# Side-chain swaps in a minibinder against a DUF86 protein

The target is a DUF86 domain-containing protein from the DPANN group, possibly just one domain of it.

Target sequence: MENRVGDKTKEIDSYLEELESFLPESLEAYKKQLDKKAACERYFEKIVEAVVDLAFLIIKKKKLKSPDNDKHAFEILENSNLLSHELSERLQDAKSMRNIIAHEYGEIDDEKVFHAVTEELIPDTKKFLGVVG

Starting binder: MKKLSKKEKEKLKEELRRLLRELNKEEWKLYKARVKIEENGGSEEDFEEIIKILEKIEEIYQKIKEVIKKL

Modelled complex:
């Protein structure tokens, strides 16, 4: 009845736009801008959490098997042919990285975070929204 | 375009504050529920709880949007 999936999709789009608006142009610039590092880590967490929420909402809407945990949600979508194996694995990796960031604020390797944001999270999230939207 | 009285505007601001407090409460519930399944694995009951929280959060968001439109 209500378009919970659509609303969550719009939320994630907004986070992506915000993140892209302040993302430093290079790893070197990223390393020099402490406030941008904290913001990128925060948005990484926000986006991954919203993506997991979206996966849960899709599972409920399609009456699929209930997930045992956040990563299992992506496997369920993969097993239902809603996600490719590659995208499922990459979203599960994003969840793992989010957990690392949450436990190690400010102490994680800058290059790993910048790479995860620019080369993994942003493109993978956009691909996910394109597949489920 | 209809302008709000001071009393009407203040009533709407009070409702917005109530909704924001309710939203924060639900977001805290979601955080705790998410931590629980991450640490211990989730059951079907845990999944249904998370879904209820997500649906409630969206309901509160829609109410907030309606209040903001009136301000």
């Amino acid at each position: 009845m209500e378009n919970r999936v659509g609303d969550k999709t719009k939320e994630i789009d907004s986070y992506l736009e915000e993140l892209e608006s302040f993302l430093p142009e290079s790893l070197e610039a990223y390393k020099k801008q402490l406030d941008k590092k904290a913001a990128c880590e925060r948005y990484f967490e926000k986006i991954v959490e919203a993506v997991v929420d979206l996966a849960f909402l899709i599972i409920k809407k399609k009456k699929l098997k209930s997930p045992d945990n956040d990563k299992h949600a992506f496997e369920i979508l993969e097993n239902s042919n809603l996600l490719s194996h590659e995208l499922s694995e990459r979203l599960q990796d994003a969840k793992s990285m989010r957990n690392i960031i949450a436990h190690e604020y400010g102490e994680i390797d800058d290059e790993k975070v910048f790479h995860a944001v620019t080369e993994e999270l942003i493109p993978d999230t956009k691909k996910f929204l394109g597949v489920v939207g | 375009m209809k302008k709000l009285s001071k009393k009407e505007k203040e009533k709407l601001k009070e409702e917005l504050r109530r909704l924001l407090r309710e939203l924060n409460k639900e977001e805290w519930k979601l955080y705790k529920a998410r931590v629980k399944i991450e640490e211990n694995g989730g059951s079907e009951e845990d999944f249904e709880e998370i879904i209820k929280i997500l649906e409630k959060i969206e309901e509160i968001y829609q109410k907030i949007k309606e209040v903001i439109k009136k301000l």

All structures and binding outcomes here are computer predictions, not measurements.

## Glu44Arg + Ile51Leu

What does Glu44Arg + Ile51Leu do in the binder's second helix? The variant is inferior by the score, so the start remains the working design. Glu44 only grazed the target's Ser66, while Ile51 rested against Phe56, Leu57 and Lys60. The variant has no reliable predicted placement, and either swap could be responsible.

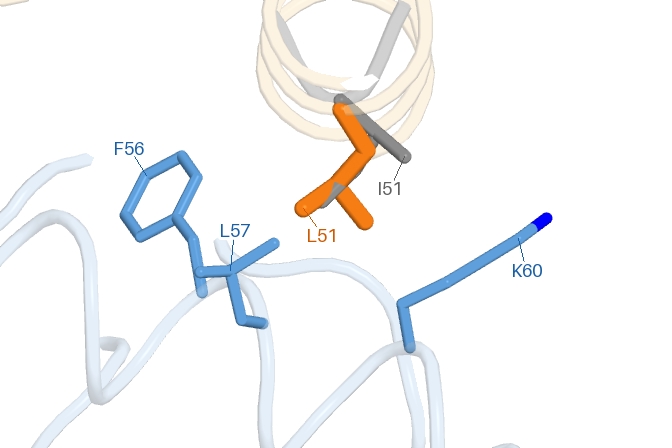
Ile51Leu overlaid on the earlier pose near Phe56, Leu57 and Lys60, with the old side chain gray, the new orange and target residues blue. The close-ups each come from a single predicted structure, whose polar contacts are dashed; the text follows the consensus of the predictions, so the two can differ.

## Tyr31Arg

How does Tyr31Arg fare in the first helix? It scores as superior and becomes the working design. Neither side chain touches the target steadily. The binder's Glu55 newly meets the target's Met1, but the contacts offer no clear explanation.

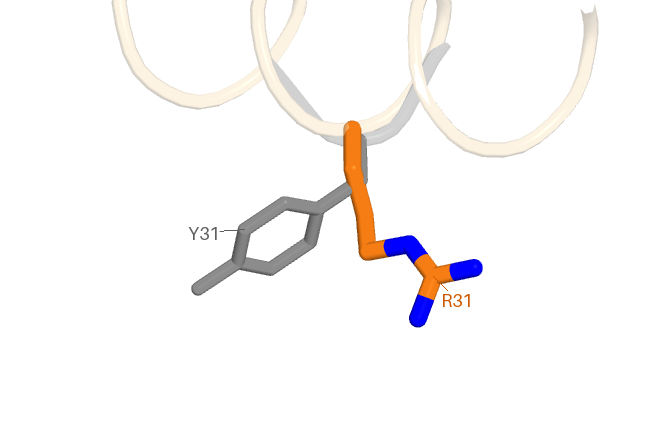
Tyr31Arg, with no target residue close enough to draw.

## Glu44Asp + Glu48Phe

What follows from Glu44Asp + Glu48Phe? The score rates it inferior, and it is dropped. No dependable binding position emerges. Glu48 formed a salt bridge with the target's Lys60, which uncharged phenylalanine cannot do. That may be the cost, though shortening residue 44 beside Ser66 could contribute.

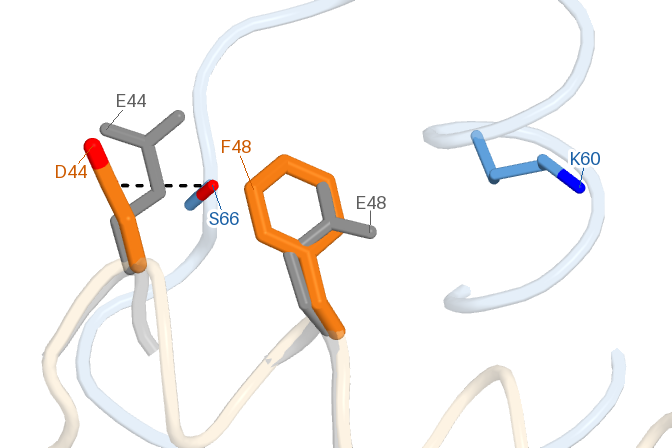
Glu44Asp + Glu48Phe beside the target's Lys60 and Ser66.

## Arg34Lys + Glu38Asp

Are the charge-preserving swaps Arg34Lys + Glu38Asp equivalent to the originals? They prove inferior and are discarded. On the first helix, Arg34 paired with the target's Asp53, and Glu38 hydrogen-bonded to the backbone of Asp70. The variant cannot be placed with confidence. Both replacements are shorter, so reach may matter at either position.

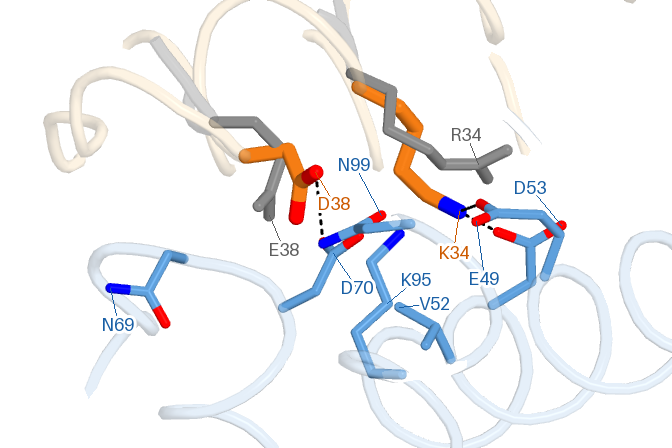
Arg34Lys + Glu38Asp among target residues including Asp53, Asn69 and Asp70.

## Phe47Asp

What about Phe47Asp in the second helix? This variant is far inferior by the score and is set aside. The ring lay against the target's Phe56, Ile59, Lys60, Ser66 and Pro67. A small, charged aspartate is probably a poor match for that largely nonpolar patch, and the prediction finds no convincing arrangement.

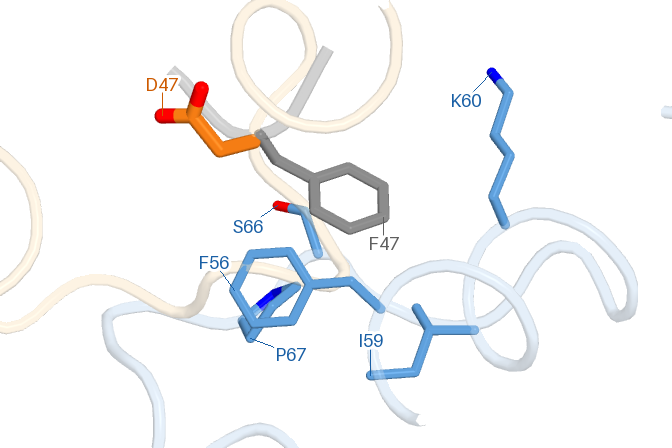
Phe47Asp overlaid on the earlier pose, with the target's Phe56, Ile59, Lys60, Ser66 and Pro67.

## Tyr61Gln

Does Tyr61Gln, further along that helix, make a difference? It is far superior and becomes the working design. Tyrosine had no stable contact, and glutamine only brushes the target's Glu11. Elsewhere, the binder's Glu58 gains a salt bridge to the target's Arg4, while Glu55 leaves Met1. Removing the bulky ring may let this end settle differently, although the contacts say little about so large a gain.

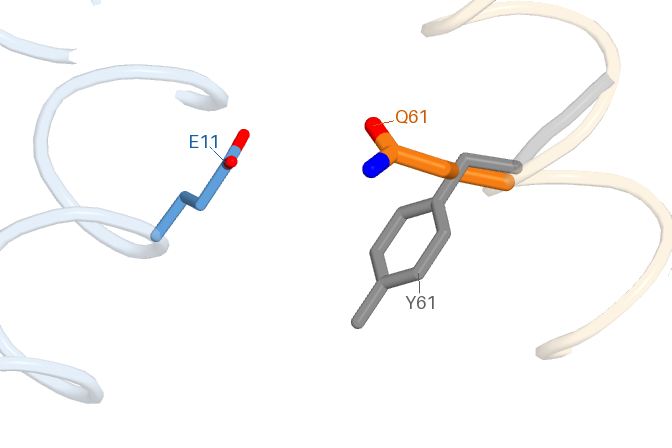
Tyr61Gln near the target's Glu11.

## Gly42His + Gln61His

How does the binder respond to Gly42His + Gln61His? The score is far inferior, so neither swap stays. Gly42, in the loop between the helices, made a backbone-to-backbone hydrogen bond with the target's Asp68. Histidine may resist a turn that glycine allows, or it may fit poorly at 61, near Glu11. With no trustworthy placement, these possibilities remain open.

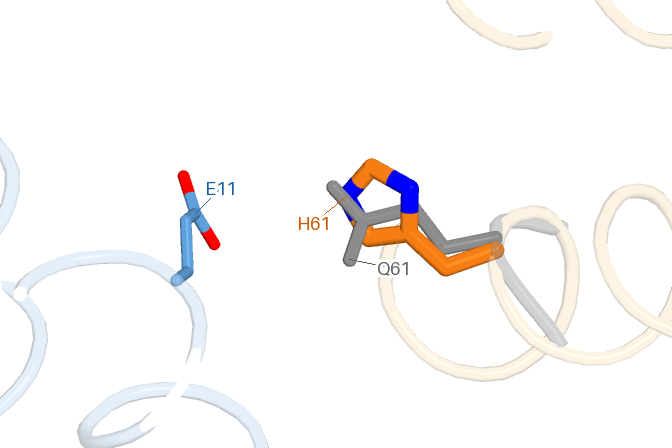
Gln61His overlaid on the earlier pose beside the target's Glu11.

## Glu58Lys

What happens when Glu58Lys reverses a charge on the second helix? The result is far inferior and is not kept. Glu58 touched the target's Arg4 and Asp7, attracted to the first and sharing the second's charge. Lys58 forms a salt bridge with Asp7 but loses Arg4, and the binder's Arg34 slips off Asp70. A positive charge may be unwelcome so near Arg4, even with a partner available.

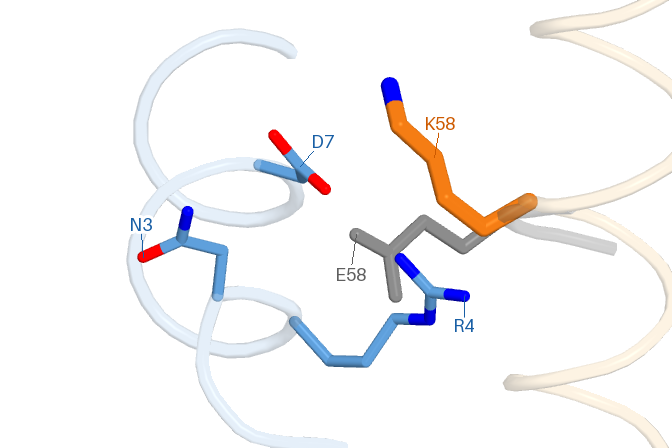
Glu58Lys with the target's Asn3, Arg4 and Asp7.

## Lys52Glu

And Lys52Glu, another reversal on that helix? It scores about level, leaving the working design unchanged. Neither residue holds a target contact, which probably explains the indifference. The binder's Arg34 again stops resting on Asp70, so that loss alone seems cheap.

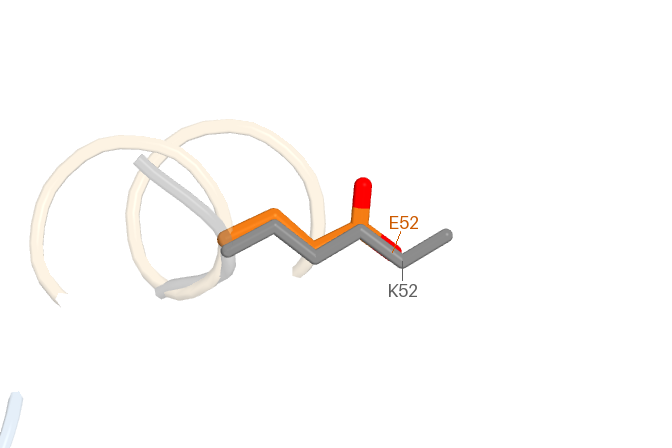
Lys52Glu, with no target residue within drawing range.

## Glu58Leu + Ile68Lys

Where does Glu58Leu + Ile68Lys leave the design? The pair is superior by the score, and both swaps join the working design. Leu58 lies against the target's Arg4 and Asp7, giving up the salt bridge but also the like-charge encounter. A neutral side chain may suit these oppositely charged neighbours. Residue 68, late in the second helix, has no lasting contact either way, yet its share of the gain cannot be separated.

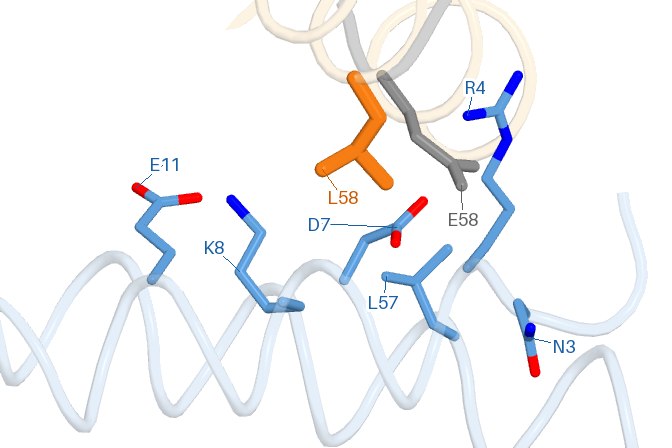
Glu58Leu among target residues including Arg4, Asp7 and Lys8.

## Ile37Leu

Does the first helix notice Ile37Leu? The score is essentially unchanged, and isoleucine stays. Leucine keeps the target's Phe56 while trading Asn69 for Asp68. The binder's Glu38 and Gly42 lose their hydrogen bonds, though Glu38 also escapes Asp70's charge and meets Asn69, and Leu58 reaches Lys8. These shifts may offset one another.

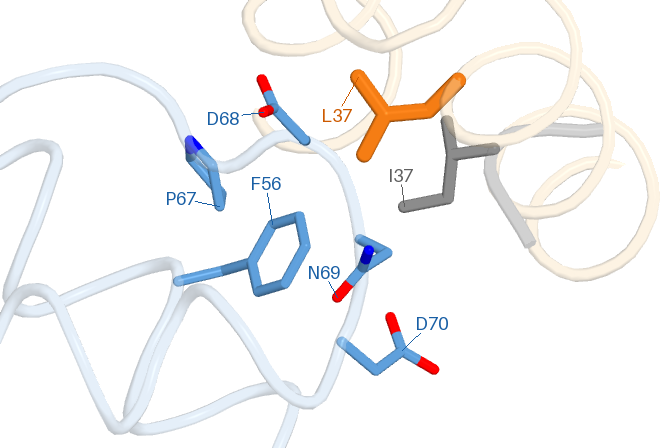
Ile37Leu beside target residues including Phe56, Asp68 and Asn69.

## Glu38Arg + Ile51Val

What comes of Glu38Arg + Ile51Val, one swap per helix? The variant ranks as far inferior and is abandoned. Arg38 gives up the hydrogen bond to the target's Asp70 backbone and sits near the positive Lys95 and Arg98. The smaller Val51 keeps Phe56 and Lys60 but misses Leu57. Repulsion, thinner packing or both could be responsible.

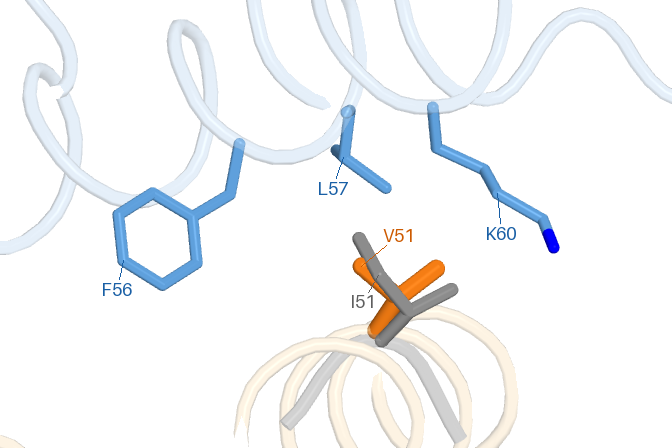
Ile51Val against the target's Phe56, Leu57 and Lys60.

## Glu38Lys

How does Glu38Lys perform alone? By the score it is far inferior, so glutamate remains. Removing a negative charge beside the target's Asp70 might seem attractive, but lysine finds no steady partner. The binder's Arg34 also switches its salt bridge from Asp70 to Glu49, and Ile37 leaves Asn69. Glutamate may help organize this whole group of contacts.

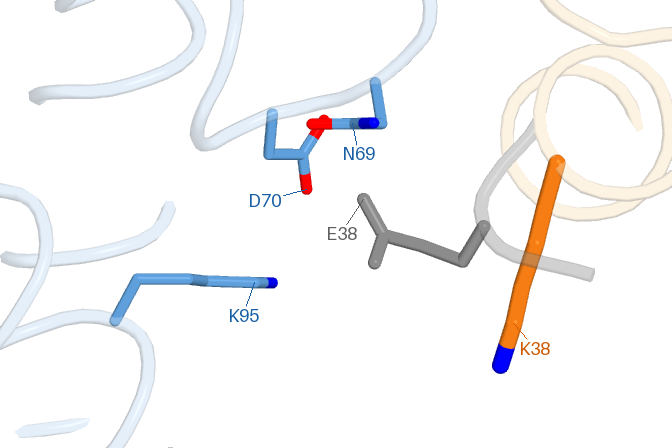
Glu38Lys near the target's Asn69, Asp70 and Lys95.

## Ile37Lys

What does Ile37Lys bring next door? A far inferior score rules it out. Lys37 still touches the target's Phe56 and pairs with Asp70, while the binder's Arg34 trades Asp70 for Glu49. The Glu38 and Gly42 hydrogen bonds vanish, but they also did with leucine, at little cost. The likelier problems are a charge beside Phe56 or competition with Arg34.

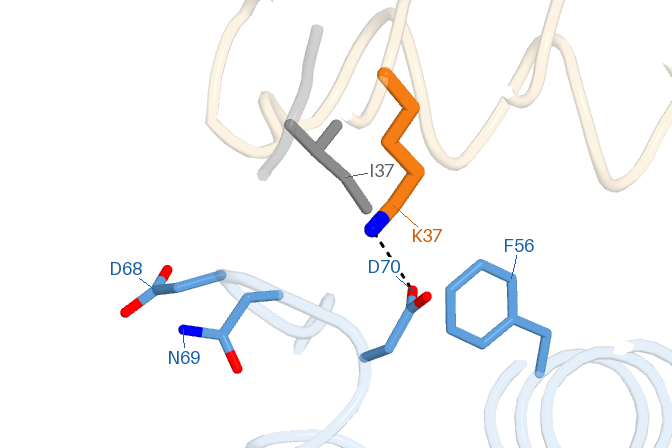
Ile37Lys with the target's Phe56, Asp68, Asn69 and Asp70.

## Glu38Pro

What is the effect of Glu38Pro? It comes out far inferior and is not carried forward. Proline only skims the target's Asp68 and Asn69, without glutamate's hydrogen bond to Asp70. The binder's Arg34 loses its bridge to Asp70, and Ile37 loses Phe56. The same group of contacts unravels as with lysine, and proline may also distort the helix.

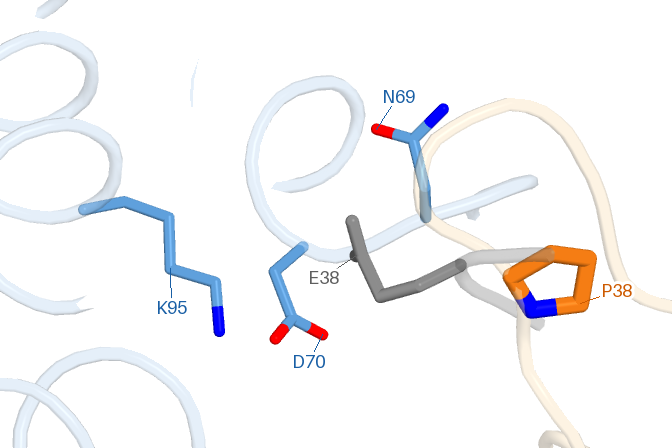
Glu38Pro near the target's Asn69, Asp70 and Lys95.

## Gln62Met

Does Gln62Met on the second helix matter? The score is comparable, so glutamine is retained. Neither side chain engages the target consistently, which fits the lack of change.

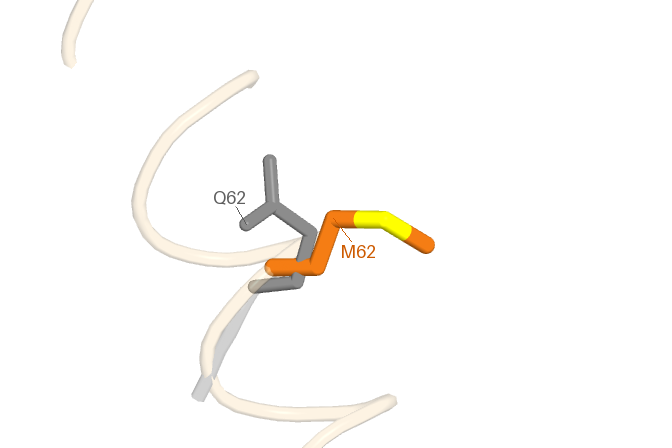
Gln62Met, with no target residue near enough to show.

## What this target wants from a binder

The best design carries Tyr31Arg + Glu58Leu + Tyr61Gln + Ile68Lys. It is far superior to the start by the score, and its interface is predicted with confidence.

Final binder: MKKLSKKEKEKLKEELRRLLRELNKEEWKLRKARVKIEENGGSEEDFEEIIKILEKILEIQQKIKEVKKKL

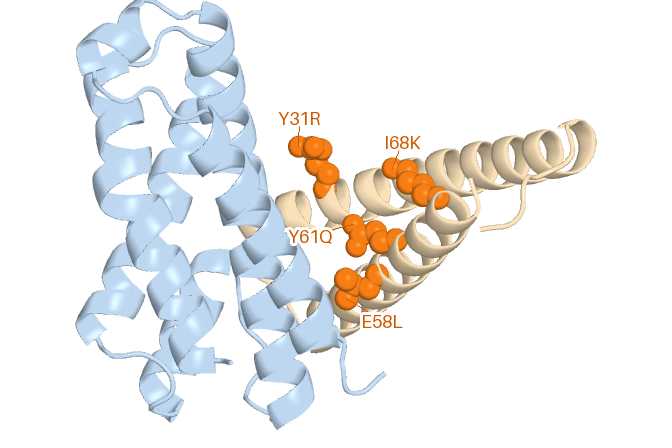
The final complex, with the target pale blue, the binder pale orange and side chains that differ from the start as orange spheres.

The predictions favor a nonpolar core around the target's Phe56 and Leu57, supplied by the binder's Ile37, Phe47, Ile50, Ile51 and Leu54. Position 47 appears to need nonpolar bulk, and position 37 accepts leucine about as well as isoleucine.

Around that core, the modelled interface uses the binder's Arg34 to pair with Asp53 and Asp70, and Glu48 to pair with Lys60. Glu38 and Gly42 hydrogen-bond to the target's backbone at Asp70 and Asp68. Positions 34, 42, 48 and 51 were changed only in pairs, so their individual needs are less certain.

Toward the target's Arg4, Asp7 and Glu11, the predictions favor glutamine over tyrosine at binder position 61 and, tentatively, neutral leucine at 58. They also prefer Arg31 for unclear reasons, though it ends up near the target's like-charged Arg98. The swaps at 52 and 62 make little difference.

The predictions argue against aspartate at 47, proline at 38, and lysine at 37, 38 or 58. At 37 and 58, lysine gains a salt bridge and still loses overall, so judge each new contact together with those it displaces.